The target is a rhodanese-like domain-containing protein from unclassified Oscillospiraceae.

Target sequence: MNFETIPAKSLDGYIGRPDCMIIDLRDWEEYCQGHIKGAVCVPFEQFQKSVPLRKNVRYVLYCERGSASLMAAKRLAGLGYQASTVIGGILSYRGRHLVLCGEGERNRH

Starting binder sequence: SNSSELKFLKKMKKMMSKMFDFLAILYLEAKANDGDDETLEMFEELYDSMQKMFKKVLELLKRLKREQ

Co-folded model of the target and the binder:
């Protein structure tokens, strides 16, 4: 199964979808200083070890610049999961859905 | 002393990062399941609470480093 490469502007379309999970592969300090609304932080080293995943969910992966998320997306696709990776990472994101820790992450409505 | 407080907060930050790794895995599992809404809400509340605490630890670390 192939993975999908998406531009950062496409992230807005994934926010709040119940069939998707946006995963921030950076560390917790980076995540707290600014992340995509609704994203769950799972640092790359932890994500590659043993993360409980399900086949009915699309995993939209990003990191700082895109290289770690590309590696993670390739691995997931090889295991039969649905994966998208963000080219250029969060540094290429120019939208309005960057949030800090504790700001509106649960309130997607 | 500030040195002792800095050492404690750095250790606390490291411990919280490990707890976040575990909690994020549980949250991924709960979010991807066929939805016990009560369980998902509990994990969301824990996740938010941990984020708020972590933010405070980072702020205290920055403050203490400046006061050194």
């Amino acid at each position: 199964m192939n993975f999908e490469t998406i531009p950062a502007k496409s992230l807005d379309g994934y926010i709040g979808r119940p069939d998707c999970m946006i995963i921030d592969l950076r560390d917790w300090e980076e995540y707290c200083q600014g992340h995509i609304k609704g994203a769950v932080c799972v640092p790359f080293e932890q994500f590659q070890k043993s993360v409980p995943l399900r086949k009915n969910v699309r995993y939209v992966l990003y990191c700082e610049r895109g290289s770690a998320s590309l590696m993670a997306a390739k691995r997931l696709a090889g295991l039969g999961y649905q994966a998208s990776t963000v080219i250029g990472g969060i540094l290429s994101y120019r939208g309005r859905h960057l949030v800090l820790c504790g700001e509106g992450e649960r309130n997607r409505h | 002393s500030n040195s002792s407080e800095l050492k404690f907060l750095k250790k606390m930050k490291k411990m919280m990062s490990k707890m976040f790794d575990f909690l994020a895995i549980l949250y991924l599992e709960a979010k991807a399941n066929d939805g016990d809404d009560e369980t998902l809400e509990m994990f969301e509340e824990l996740y938010d609470s941990m984020q708020k605490m972590f933010k405070k630890v980072l702020e205290l670390l920055k403050r203490l480093k400046r006061e050194q």

Every structure and outcome here is a computational prediction, and none comes from an experiment.

The starting binder, our incumbent, has no reliably modelled position on the target, so its contacts are unknown. Would you keep or drop a design with the replacements E29D in its first helix, D34L in the loop and E44R in its second helix?

Prediction: Drop it; binding suffers. Shortening one acid, removing another and reversing the charge of a third leaves the placement uncertain, with no contacts to explain the loss.

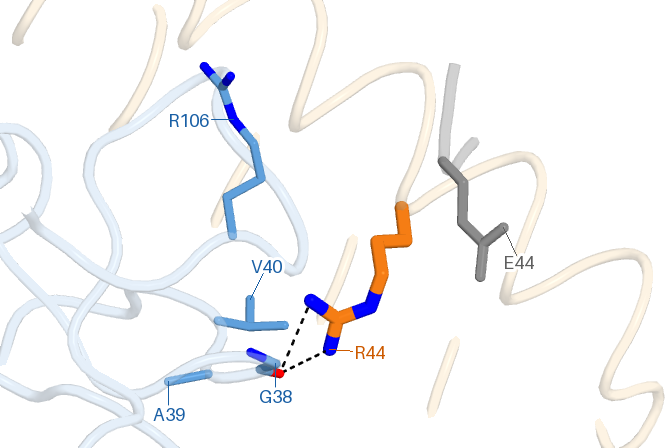
E44R near target V40 and R106, with the old side chain gray, the new one orange and target residues blue. Each close-up shows one of several predicted models, with close polar atoms joined by dashes; the discussion ignores those that don't recur across predictions.

Binder Y27 and F54 are aromatics, one on each helix, with no known partners. Can you say whether Y27I with F54W raises binding?

Prediction: It doesn't; it lowers it. One ring gives way to a branched side chain and the other grows. Either could upset packing, but the model is too uncertain to tell.

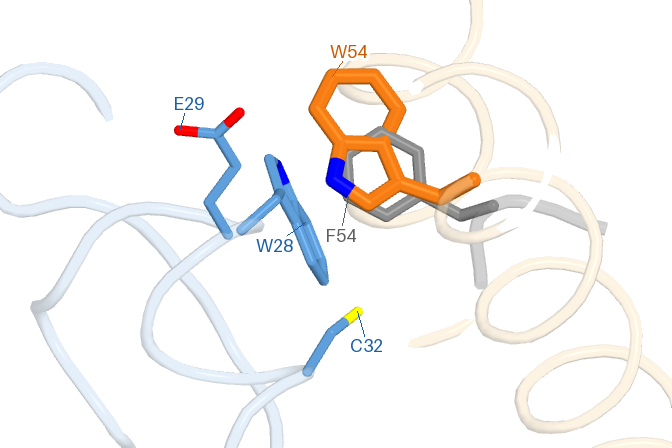
F54W with target W28, E29 and C32.

Would I25L, at a first-helix position whose contacts are unknown, make the binder better?

Prediction: Probably not; it looks worse. The design still finds no definite site. Leucine matches isoleucine in size but branches farther from the backbone, so shape may matter here.

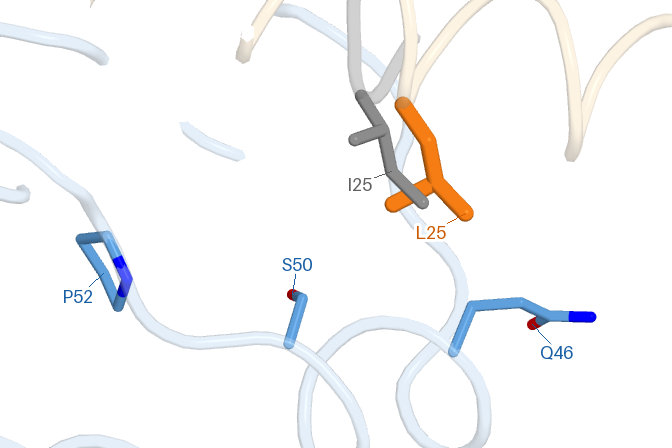
I25L with target Q46, S50 and P52.

Binder L28 lies in the first helix, D34 in the loop and K52 in the second helix, none with an established contact. Relative to the incumbent, would L28N, D34E and K52L be expected to raise or lower binding?

Prediction: Lower it, most likely. No dependable interface emerges. Asparagine is polar and suits a helix less well than leucine, a possible cost that cannot be separated from the other replacements.

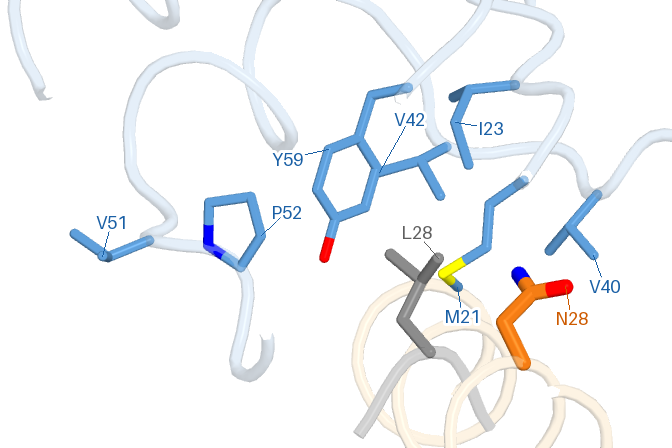
L28N with target M21, V40, V42 and P52.

I hope you don't mind my asking, but does Y47H, at a second-helix tyrosine with no known partner, reduce the binder's modelled hold on the target?

Prediction: Yes, the hold is reduced. Histidine offers a smaller, more polar ring, which may pack less well, though the docking remains too doubtful to check.

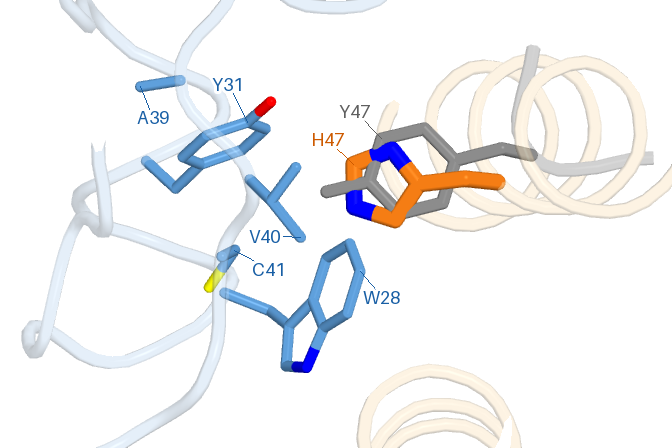
Y47H with target W28, Y31, V40 and C41.

Would you keep or drop a design with D21H, Y27T and K31W, all at first-helix positions without established contacts?

Prediction: Drop it; binding suffers. Two charged side chains become rings and a tyrosine shrinks. With the binder still unplaced, no single replacement can be blamed.

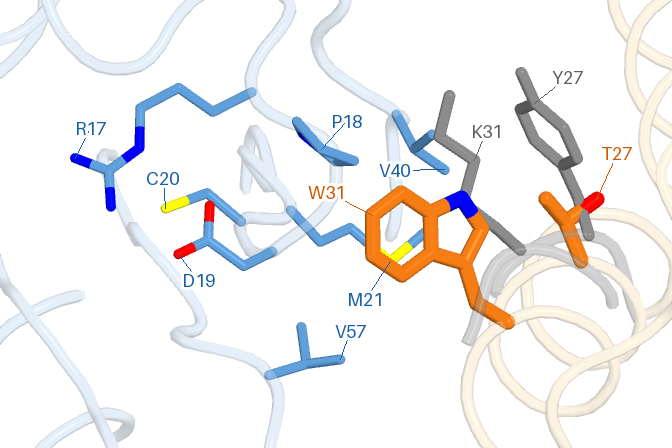
K31W and Y27T with target R17, M21, V40 and V57.

Binder F20 and D21 are neighbors in the first helix, their partners unknown. Can you say whether F20Y with D21Q raises binding?

Prediction: It doesn't; binding is about flat. The ring gains a hydroxyl and the acid becomes a longer, neutral amide, yet no clear arrangement appears. The incumbent stays.

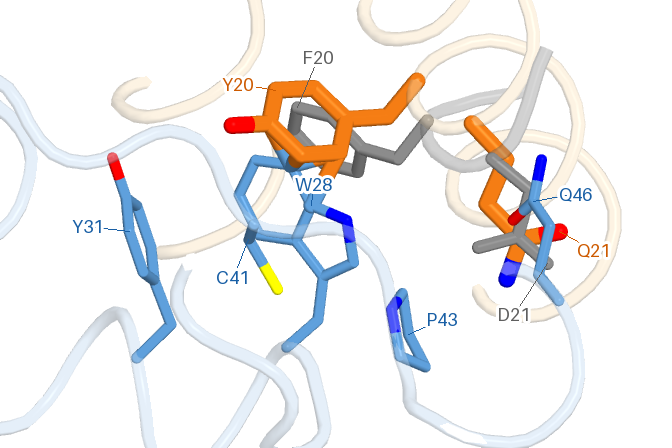
D21Q and F20Y with target W28, P43 and Q46.

Would F20L in the first helix and D48L in the second, where neither original residue has a known contact, make the binder better?

Prediction: Probably not; it looks worse. Leucine displaces both a ring and an acid without producing a credible interface, so the cause is unresolved.

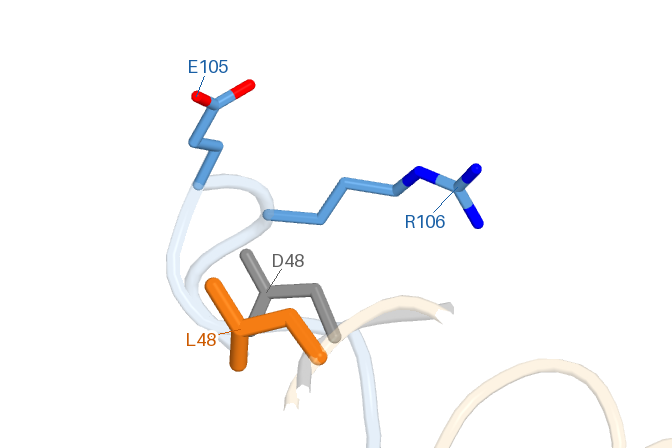
D48L with target E105 and R106.

Neither E29 in the binder's first helix nor L58 in its second has a trustworthy contact. Would E29D with L58R be expected to raise or lower binding relative to the incumbent?

Prediction: Lower it, most likely. The placement stays uncertain. Aspartate is a poor helix former and arginine puts charge where a hydrophobic residue was, so either might contribute.

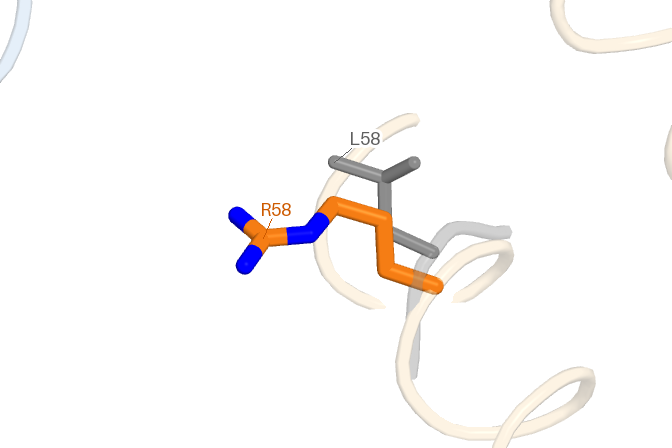
L58R, with the earlier binder laid onto the new pose and no target residue near enough to draw.

If I may ask, does D21T, at a first-helix aspartate with no known partner, reduce the modelled hold on the target?

Prediction: No, the hold becomes firmer, and this design becomes the incumbent. The binder now settles in a definite place, where T21 hydrogen-bonds to target W28 and packs against target Q46. A short, neutral side chain bearing both a hydroxyl and a methyl seems to suit this spot. Losing the charge may not be enough, since glutamine, tried alongside F20Y, brings no gain.

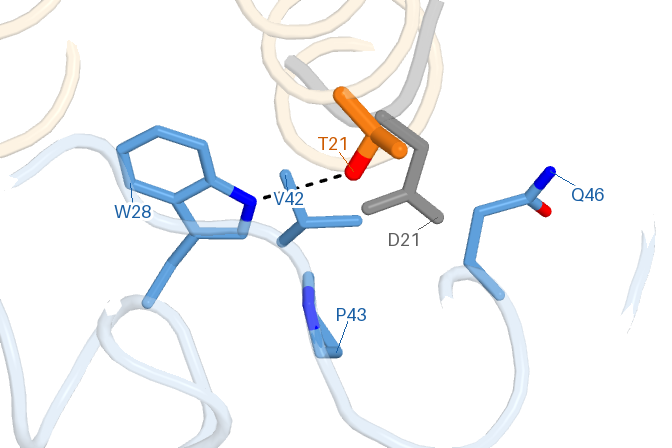
D21T with target W28, V42, P43 and Q46.

Binder F54, in the second helix, rests against target W28. Would you keep the F54V design or drop it?

Prediction: Either way; binding hardly shifts, and the incumbent stays. Valine still reaches target W28, while binder K13 and L58 now pack against that tryptophan and binder S17 hydrogen-bonds to it. These contacts may make up for the missing ring.

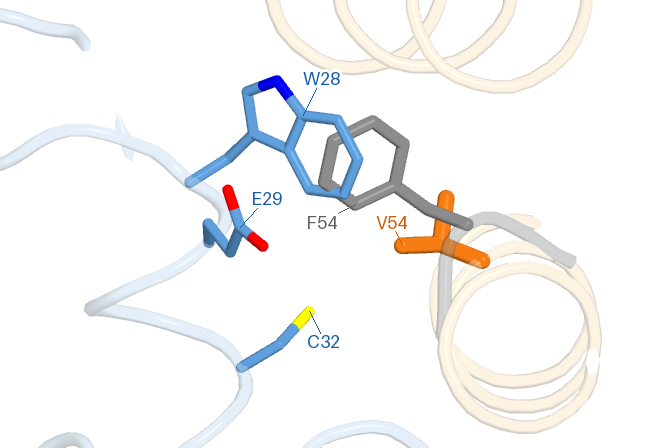
F54V with target W28, E29 and C32.

In the binder's first helix, K13 lies against target E29 and forms a salt bridge with it. In the second, K55 grazes target C101 and E103. Can you say whether K13D with K55M raises binding?

Prediction: It doesn't; it lowers it sharply. The binder no longer has a well-defined position. Placing an acid opposite target E29 would turn attraction into repulsion, a plausible cause, although K55M may share the blame.

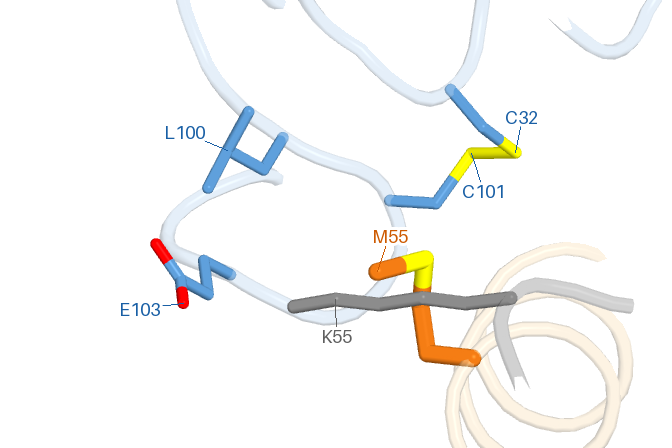
K55M with target C32, C101 and E103.

Binder F20 and Y47 pack against target W28 from different helices. Y47 also meets target V40 and hydrogen-bonds to the backbone of target C41. Would F20M with Y47M make the binder better?

Prediction: Probably, yes, and by a wide margin; this is the new incumbent. M20 stays against target W28, M47 only brushes target V40, and binder S17 gains a backbone hydrogen bond to target W28. The tyrosine's lost contacts do not explain a gain. Perhaps flexible methionines let the helices settle around the tryptophan, but neither replacement can be credited alone.

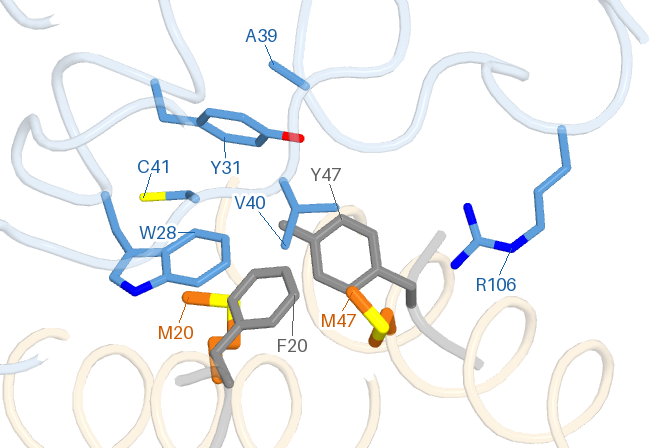
Y47M and F20M with target W28, Y31, V40 and C41.

Binder K31, in the first helix, leans on target M21, and binder D48, in the second, on target G102. Would K31Q with D48P be expected to raise or lower binding relative to the incumbent?

Prediction: Neither; it would likely leave binding about unchanged, so the incumbent stands. Q31 makes a backbone hydrogen bond with target R54, while P48 has no lasting partner. Binder Y27, M47 and F54 pick up target M21, W28 and E29 respectively, and binder Q51 leaves target W28. Gains and losses may cancel, even with a proline in the helix.

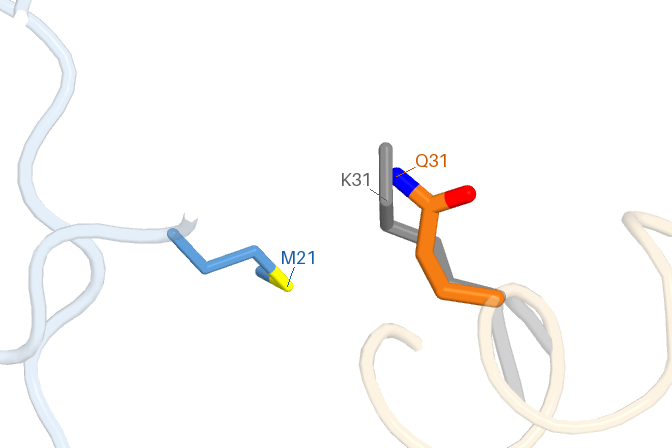
K31Q with target M21.

In the binder's second helix, M47 just reaches target V40 and D48 sits against target G102. Forgive my asking, but do M47W and D48E reduce the modelled hold?

Prediction: Yes, the hold is reduced. W47 packs against target W28, V40 and C41, and E48 forms a salt bridge with target R106. However, binder S17 loses its backbone hydrogen bond to target W28, and binder K52 leaves target G102. The bulky ring may push its neighbors out of place, so added contacts need not mean a better fit.

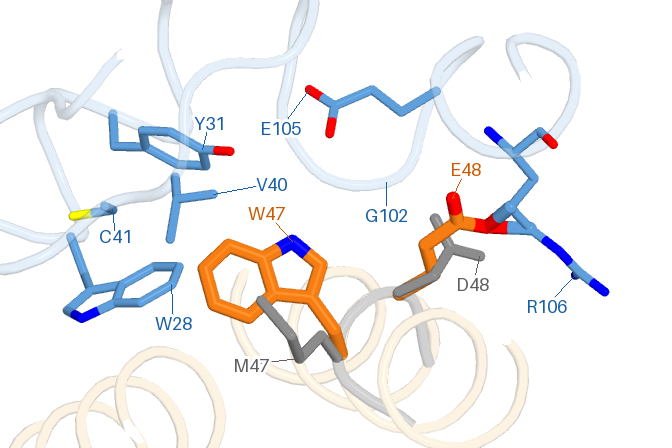
M47W and D48E with target W28, V40, C41 and R106.

Along the binder's second helix, E44 touches target R106, while K55 packs against target C101 and forms a salt bridge with target E103. Would you keep or drop a design with E44K and K55S?

Prediction: Either way; binding barely moves, and the incumbent remains. K44 has no consistent contact, S55 skims target C32 and C101, and binder A32 gains a backbone hydrogen bond to target R54. The salt bridge seems dispensable, unless that new bond masks its loss.

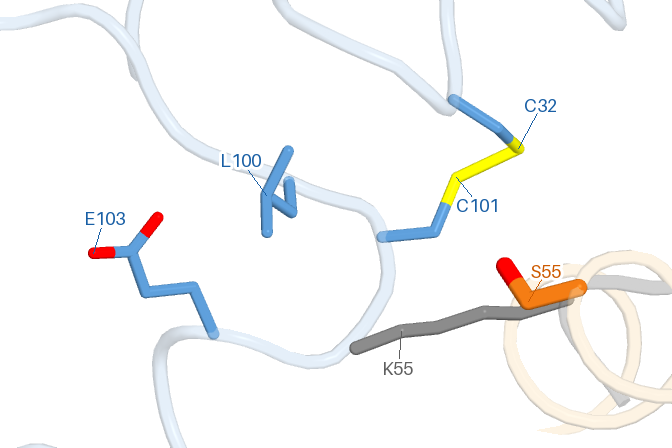
K55S with target C32, C101 and E103.

In the binder's first helix, T21 hydrogen-bonds to target W28 and packs against target P43 and Q46, while A24 lightly touches target W28 and V40 to V42. In the second, K52 meets target G102. Can you say whether T21I, A24S and K52Y raise binding?

Prediction: They don't; they lower it greatly. I21 keeps the packing but has no hydroxyl to bond with target W28, and binder S17 loses its bond there too. S24 hydrogen-bonds to the backbone of target C41, Y52 stays on target G102, and binder D48 comes near the like-charged target E105. The lost bonds to the tryptophan are the leading suspects, though nothing isolates them.

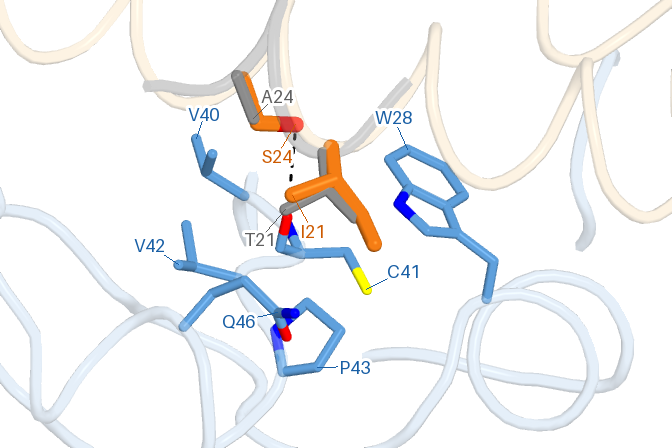
T21I and A24S with target W28, C41, P43 and Q46.

In the first helix, binder E29 rests on target P52 and binder K31 on target M21. In the second, K55 lies against target C101 and pairs with target E103. Would E29Q, K31I and K55A make the binder better?

Prediction: Probably, yes, and it becomes the incumbent. Q29 keeps target P52, while I31 keeps target M21 and adds a backbone hydrogen bond with target R54. A55 scarcely reaches target C101, and binder S17 now packs against target W28. Uncharged side chains may suit the nonpolar proline and methionine, but the credit is shared: glutamine at 31 and serine at 55 bring no gain in their own combinations.

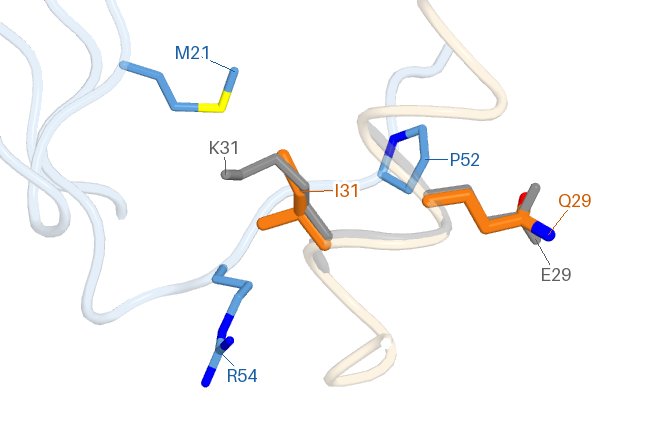
K31I and E29Q with target M21, P52 and R54.

This design is the best overall. It carries F20M, D21T, E29Q, K31I, Y47M and K55A, has a confidently modelled interface, and is predicted to bind far better than the start.

Final binder sequence: SNSSELKFLKKMKKMMSKMMTFLAILYLQAIANDGDDETLEMFEELMDSMQKMFAKVLELLKRLKREQ

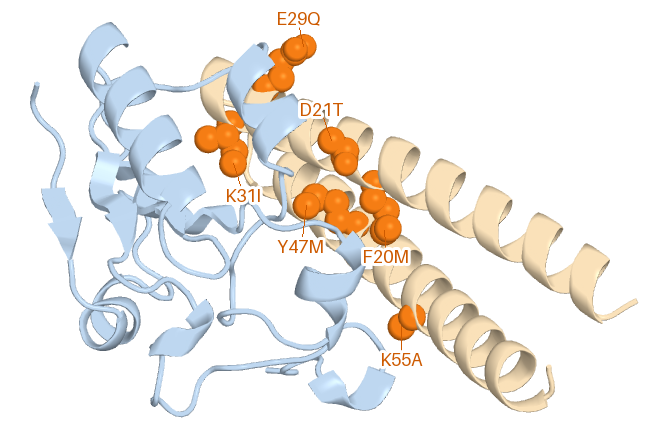
The whole final complex, with the target pale blue, the binder pale orange and the side chains that differ from the start as orange spheres.

So what does this target want? The predictions favor a binder that surrounds target W28, using S17, M20 and T21 from the first helix and Q51 and F54 from the second. The clearest preference is for a small hydrogen-bonding threonine at binder position 21, the only replacement that helps by itself. Flexible methionines at 20 and 47 are favored as a pair, and 54 accepts phenylalanine or valine.

Farther along, the models favor mostly uncharged packing: binder I25 and Q29 on target P52, Y27 on target V40, L28 and I31 on target M21, and A32 on target R54. On the second helix, binder K52 meets target G102, L58 meets target E29, and position 55 can be small. Complementary charges flank these contacts, with binder K13 opposite target E29 and binder D34 opposite target R54.

The predictions argue against I25L and Y47H, each worse alone in the starting binder. Less certainly, because they come with other replacements, they also disfavor an acid at binder position 13, loss of the hydroxyl at 21, and tryptophan at 47 or 54.